Target, 5-formyltetrahydrofolate cyclo-ligase from Nitrososphaera: MARRDALAPLDIEQQSVLVQESVAQSKEFEQAQVIGAYYPKGSEVRTALLIGIAKDQGKKVALPRTEGSDMRFYEYEPADKLVQGNFGIMEPAPKRLVQHIDLVLVPGVAFDRKGCRIGYGKGYYDRFISEGRSSFSMGLAYSIQIVNEGLPSGRLDRKLDALATENGIMYF

Starting nanobody, numbered sequentially along its chain: QVQLQESGGGLVQAGGSLRLSCAVSGITVSDYFMYWYRQAPGKQRELVAIITSGGFTMYADSAKGRFTISRDNTKNTVYLQMDNLKPEDTAVYYCNARKFLLDYWGQGTQVTVSS

This is the structural model for those sequences.
Amino acid sequence: MARRDALAPLDIEQQSVLVQESVAQSKEFEQAQVIGAYYPKGSEVRTALLIGIAKDQGKKVALPRTEGSDMRFYEYEPADKLVQGNFGIMEPAPKRLVQHIDLVLVPGVAFDRKGCRIGYGKGYYDRFISEGRSSFSMGLAYSIQIVNEGLPSGRLDRKLDALATENGIMYF
Amino acid sequence: QVQLQESGGGLVQAGGSLRLSCAVSGITVSDYFMYWYRQAPGKQRELVAIITSGGFTMYADSAKGRFTISRDNTKNTVYLQMDNLKPEDTAVYYCNARKFLLDYWGQGTQVTVSS
Repeated sequence: MARRDALAPLDIEQQSVLVQESVAQSKEFEQAQVIGAYYPKGSEVRTALLIGIAKDQGKKVALPRTEGSDMRFYEYEPADKLVQGNFGIMEPAPKRLVQHIDLVLVPGVAFDRKGCRIGYGKGYYDRFISEGRSSFSMGLAYSIQIVNEGLPSGRLDRKLDALATENGIMYF
Repeated sequence: QVQLQESGGGLVQAGGSLRLSCAVSGITVSDYFMYWYRQAPGKQRELVAIITSGGFTMYADSAKGRFTISRDNTKNTVYLQMDNLKPEDTAVYYCNARKFLLDYWGQGTQVTVSS
């Protein structure tokens, strides 16, 4: 069971605000014109605050859609309807493909202090990042998801550029 | 020295309205993310509303459609307009300012909603 699932619903909301606040004040968010976000599933760090700030600032926001083994980002407007896609994840309609993301926000199950993460085992974000389709990758996590002993990594896993928690941003 | 002073609390009947103020000195409110939190007796403190340094607002589900956060940069003051109040809104309301590692809290103002 992911450590983030041990958080009470109120803690999820409050810690997510702190994580998002850290990202919103970062140079990477300030400078990005295209944000690749995600729609949170379960206890994942929430993204509604960042999406709202991004749209208010005139940035483009895109959400991922899984298509076979590939993951592609499509433009998202707050009024858009999302549909349930693979693995119960809410996805945008595939109307406006976004080729390049300035800042991609990355969920995960566990993270280490070297930029490695464990997701749900399908490798979509690892492939997206490794293919150079984003300028900067930032994990969103609660501090309880950080493991000090390092994660088993190597083969195909791509390191994140930074990890944001309720305690701030760690750069790798 | 930074000070956040809440005011505007009090006793109100269900369905009524109150406007809370948070007068701030020592910092400029538009440089900070400003928050309203509340804490009922025996309960965990919970977020009510956010106004970001850029002016974007966001609300907890319990507050949506009833509460409005705003700020007046010339008075360096943040407000919480509370409409259609319910007994479950009874709590001490706190103003909070955050920027990076800086975290400032007011002392709180009591809101009591009678049925």

Every structure and binding outcome here was predicted by computation, and none came from an experiment.

## Mutant 1

R98K, K99R and F100T caused a large predicted loss against the starting design, the first parent. In that parent, binder R98 lay against target L18 and formed a salt bridge with E21, binder F100 made a backbone hydrogen bond to target Q25, and binder K99 only grazed the surface. The mutant could not be placed reliably, so preserving the positive charges was not enough.

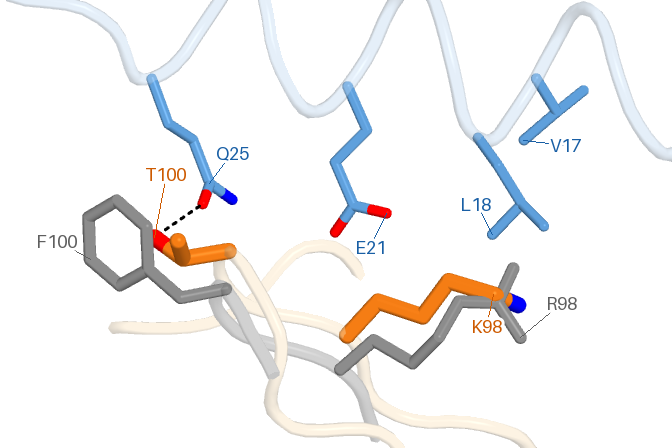
R98K and F100T near target V17, L18, E21 and Q25, with old side chains in gray, new ones in orange and target residues in blue. Throughout, dashed lines are the polar contacts of just the one model drawn; the text follows the consensus of the predictions, so the two can differ.

## Mutant 2

With F33Y, F100V and L101I, predicted affinity decreased sharply. Binder Y33 still packed against target E21 and I53, but V100 lost the backbone hydrogen bond to target Q25. Binder position 101 was peripheral before and after. The missing bond may have contributed, though the mutations were not tested separately.

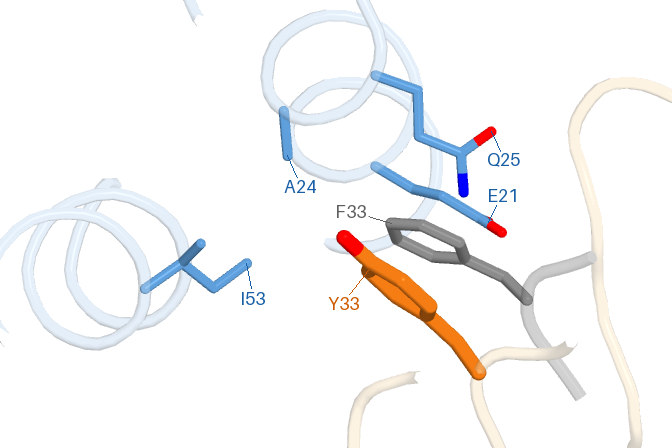
F33Y beside target E21, A24, Q25 and I53.

## Mutant 3

The predicted effect of Y35R, F56I and F100L was strongly negative. Binder Y35 had packed against target V17 and hydrogen-bonded to E21, whereas arginine offered only a salt bridge to E21. Binder F56 had covered target L49, G52 and I53, while isoleucine met I53 and D56. Binder L100 retained the bond to target Q25.

In the framework, L47 gained contacts with target Q14 and V17, while Q44 lost its packing against target L10 and R45 its bond to target Q14. The new salt bridge evidently did not offset the other changes.

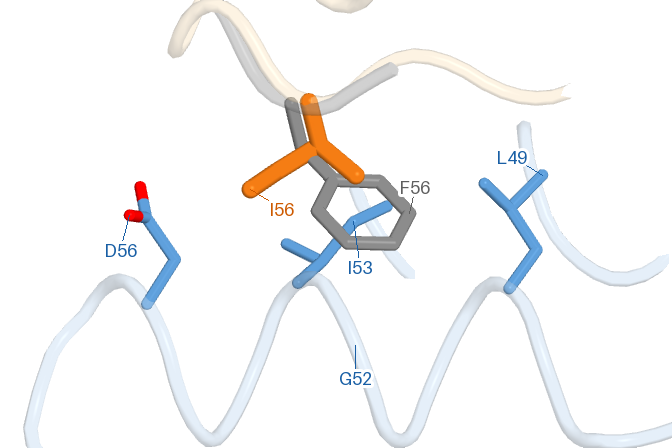
F56I beside target L49, G52, I53 and D56.

## Mutant 4

F33R, Y35F and F56G produced a large predicted loss, with no dependable binding pose. The binder gave up two rings that had packed around target I53, along with the hydroxyl suited to bonding with target E21. Any of these could have mattered.

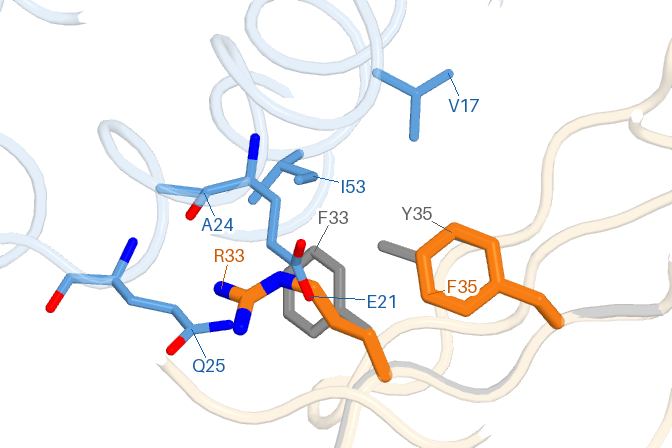
F33R and Y35F overlaid on the parent's pose, with target V17, E21, A24, Q25 and I53.

## Mutant 5

G54D alone greatly decreased predicted affinity. Binder G54 had just brushed target D56, and the mutant's placement was uncertain. Charge repulsion is possible, but CDR2 may simply need glycine's small size or backbone freedom here.

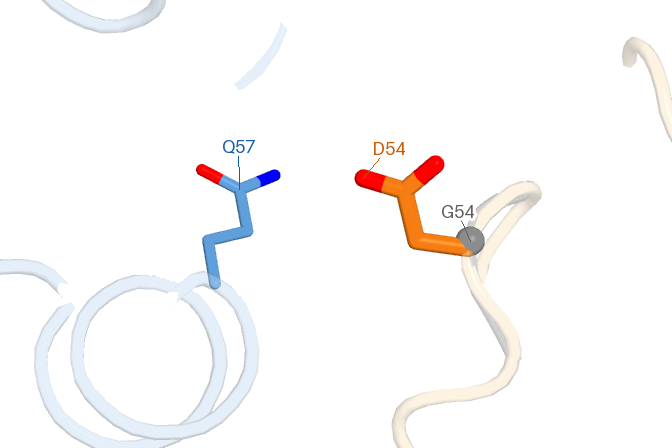
G54D overlaid on the parent's pose, near target Q57.

## Mutant 6

S53P gave a predicted gain, and this mutant became the parent. Neither serine nor proline at binder position 53 touched the target consistently, so direct contacts did not explain the result. Proline restricts the backbone and may have steadied CDR2 in a useful shape.

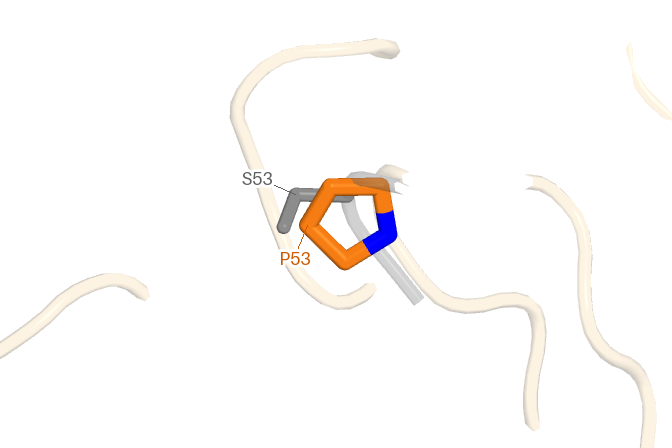
S53P in the binder, with no target residue near enough to be drawn.

## Mutant 7

Adding F33K, T52S and F56L to the P53 parent had a strongly negative predicted effect. Binder F33 had rested against target E21, Q25 and I53, binder T52 against target I53, and binder F56 against target L49 and G52. No reliable pose emerged. Lysine could in principle pair with target E21, but it and leucine may have been poor substitutes for broad, flat rings.

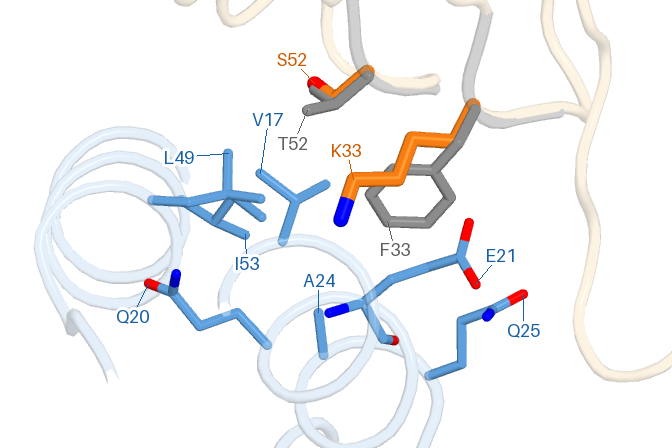
F33K and T52S overlaid on the parent's pose, with target V17, Q20, E21, A24, Q25, L49 and I53.

## Mutant 8

Predicted affinity fell steeply with F33R, F56T and M58G. Besides replacing the same two rings, this set removed the binder methionine that had packed against target A48 and L49. The binder had no convincing placement, plausibly because so much nonpolar surface was gone.

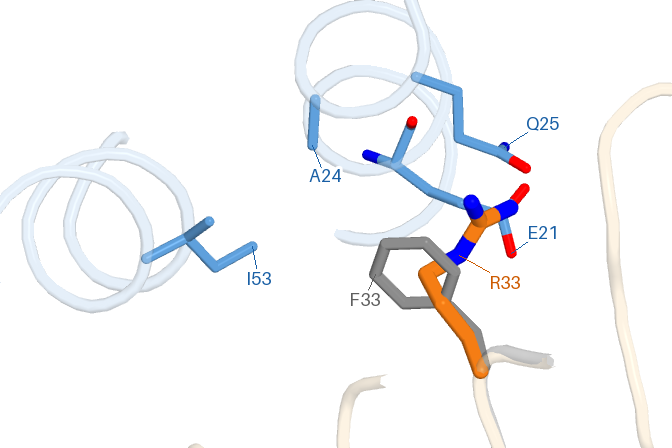
F33R overlaid on the parent's pose, with target E21, A24, Q25 and I53.

## Mutant 9

F33Y, I50R and G54P led to a large predicted loss and an uncertain pose. Binder I50 had contacted target V17, a nonpolar partner ill suited to arginine. Proline at binder position 54 may also have distorted the loop, though neither explanation was isolated.

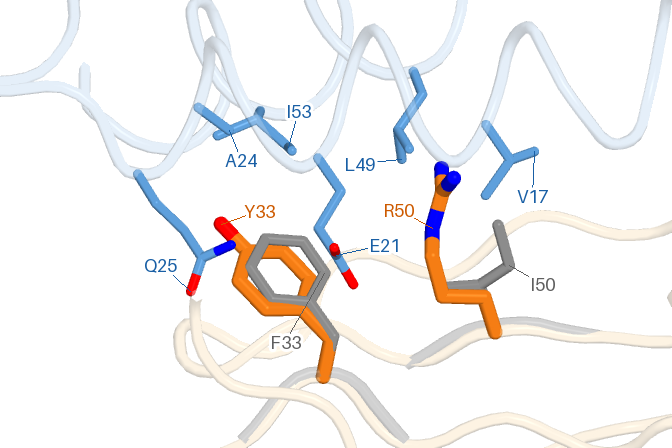
F33Y and I50R overlaid on the parent's pose, with target V17, E21, A24, Q25, L49 and I53.

## Mutant 10

For Y35V, F56N and F100Y, the predicted effect was strongly negative, and the new contacts could not be established. Valine could not reproduce binder Y35's hydrogen bond to target E21, and asparagine offered little nonpolar surface for target L49 and G52. Both were more drastic changes than adding a hydroxyl to the ring beside target Q25.

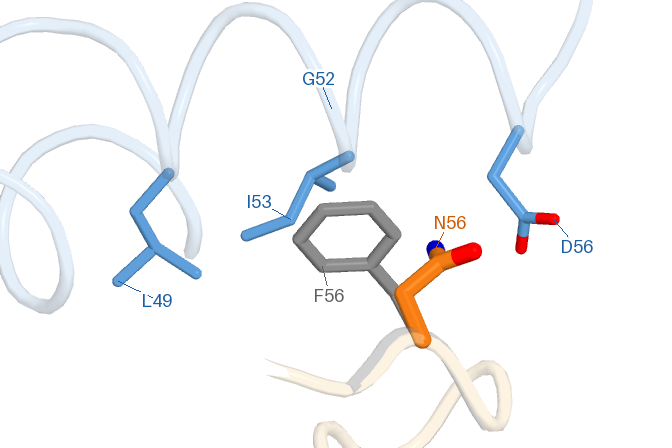
F56N overlaid on the parent's pose, with target L49, G52, I53 and D56.

## Mutant 11

Y35D, G54Y and R98E sharply decreased predicted affinity, leaving no trustworthy pose. Binder Y35 and R98 had been the polar partners of target E21. Making both acidic probably turned attraction into repulsion, although the loss of binder G54 could also have been responsible.

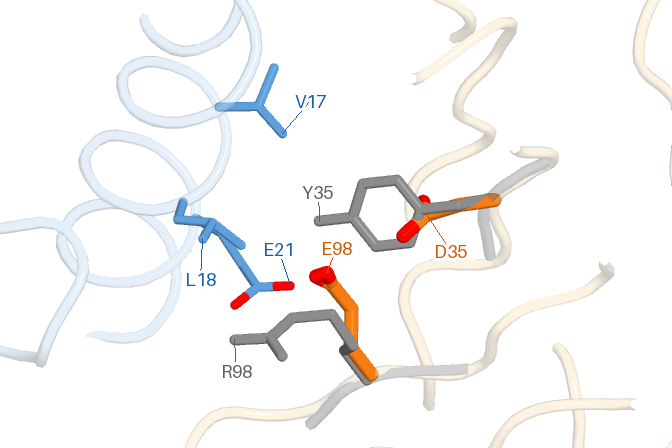
R98E and Y35D overlaid on the parent's pose, with target V17, L18 and E21.

## Mutant 12

F33E, G54L and F100Y brought a large predicted loss, and the binder docked differently. Its E33 left the patch formed by target E21, Q25 and I53 and only skimmed A48. Binder L54 met target P9, L10 and E13, with a backbone hydrogen bond to E13, while binder Y100 moved from target Q25 to Y39. An acid beside target E21, or bulk at binder position 54, may have disfavored the original arrangement.

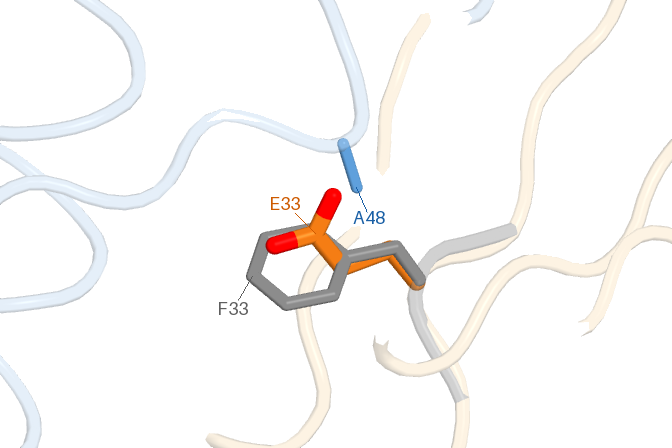
F33E near target A48, with the parent overlaid on the mutant's pose.

## Mutant 13

F56Y, F100Y and L101D increased predicted affinity, and all three were carried forward. Binder Y56 stayed against target L49 and G52 and also reached target D56. Binder Y100 preserved the packing and backbone hydrogen bond with target Q25, while position 101 still made no stable contact. Tyrosine may suit binder position 56 because it keeps the ring and adds a polar tip where the target turns polar, but the gain belonged to the whole set.

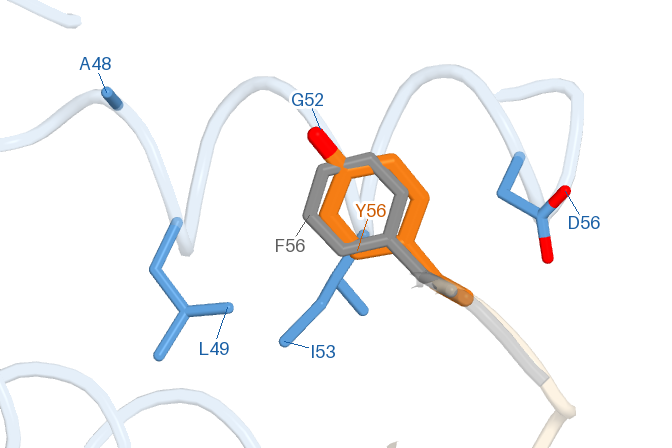
F56Y beside target A48, L49, G52, I53 and D56.

## Mutant 14

I50V, R98G and Y100V had a strongly negative predicted effect against the new parent. Binder I50 had packed against target V17 and L49, but valine scarcely reached L49. Binder G98 lost the packing against target L18 and E21, and the salt bridge with it. Binder V100 contacted target S22 instead of Q25, and the parent's backbone hydrogen bond from L47 to target Q14 also disappeared. Shortening these side chains seemed to loosen much of the interface.

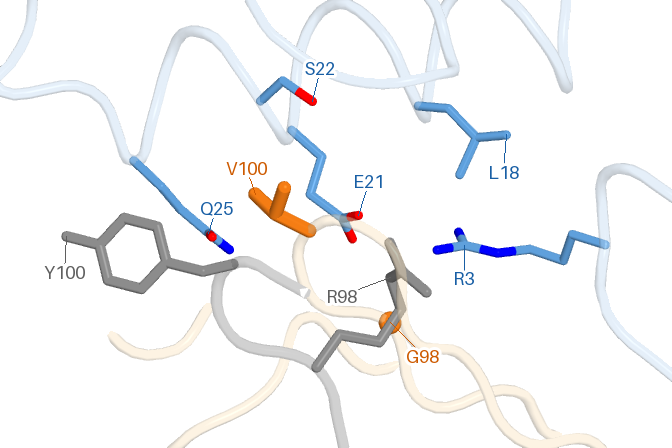
Y100V and R98G with target R3, L18, E21, S22 and Q25.

## Mutant 15

D103N left predicted affinity essentially unchanged and was not kept. Binder position 103 had no lasting target contact in either form, consistent with its charge mattering little.

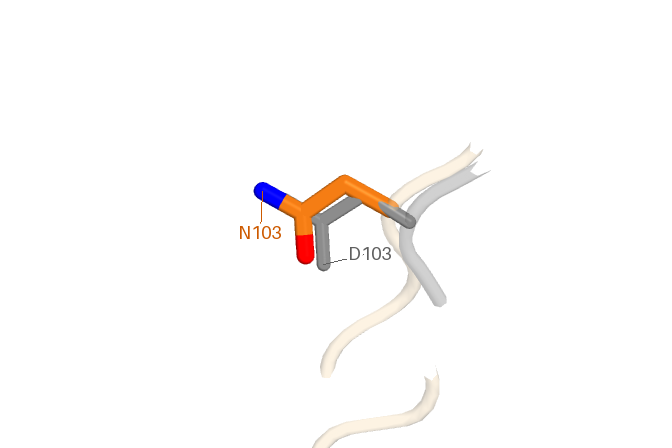
D103N in the binder, with no target residue within drawing range.

## Mutant 16

The predicted effect of D31K, T52A and Y100H was positive, and all three were retained. Binder K31, like the aspartate before it, made no consistent contact. Binder A52 still packed against target I53, and H100 maintained the packing and backbone hydrogen bond with target Q25. Binder Y56 gained contact with target I53, perhaps because alanine left it more room. No single mutation could be credited.

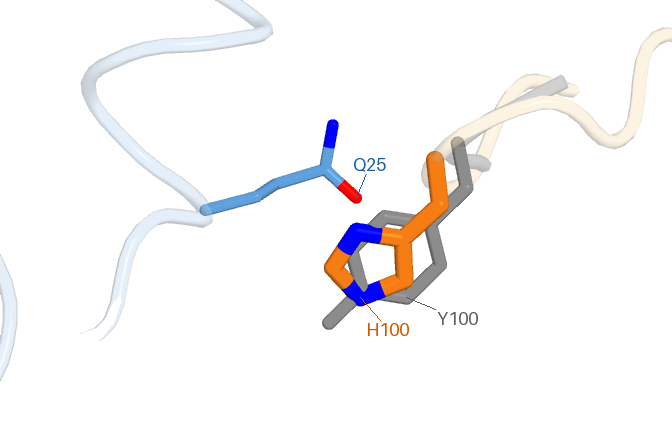
Y100H beside target Q25.

## What the predictions favor

The best design was mutant 16, which carried D31K, T52A, S53P, F56Y, F100H and L101D. It showed a large predicted gain over the start, with a confidently modelled interface.

Final nanobody: QVQLQESGGGLVQAGGSLRLSCAVSGITVSKYFMYWYRQAPGKQRELVAIIAPGGYTMYADSAKGRFTISRDNTKNTVYLQMDNLKPEDTAVYYCNARKHDLDYWGQGTQVTVSS

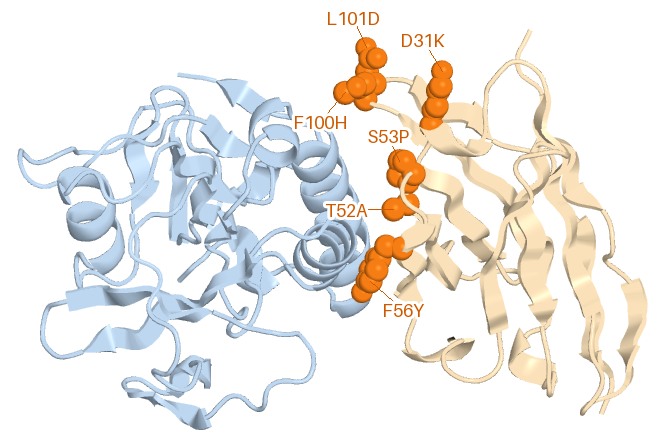
The final complex, with the target in pale blue, the binder in pale orange and side chains that differ from the start as orange spheres.

The predictions favored a binder that surrounds target E21 with a ring at position 33, a hydrogen-bonding tyrosine at 35 and a salt-bridging arginine at 98. They also favored nonpolar cover for the neighboring helical surface: binder I50 on target V17, A52 on target I53, M58 on target A48 and L49, and an aromatic residue at 56 across target L49, G52 and I53.

At binder position 100, phenylalanine, tyrosine, histidine and leucine could all support the backbone hydrogen bond to target Q25, whereas both valine mutants lost it. Framework residues Q44 through L47, which were never mutated, held target L10, D11 and Q14.

Single mutations gave the clearest guidance, favoring proline at binder position 53 and glycine over aspartate at 54. The other preferences rested on contacts and combined mutations and were less certain. On that evidence, the predictions argued against placing acids near target E21, putting charge at binder position 50, shortening binder R98, or removing the rings at binder positions 33, 35 and 56.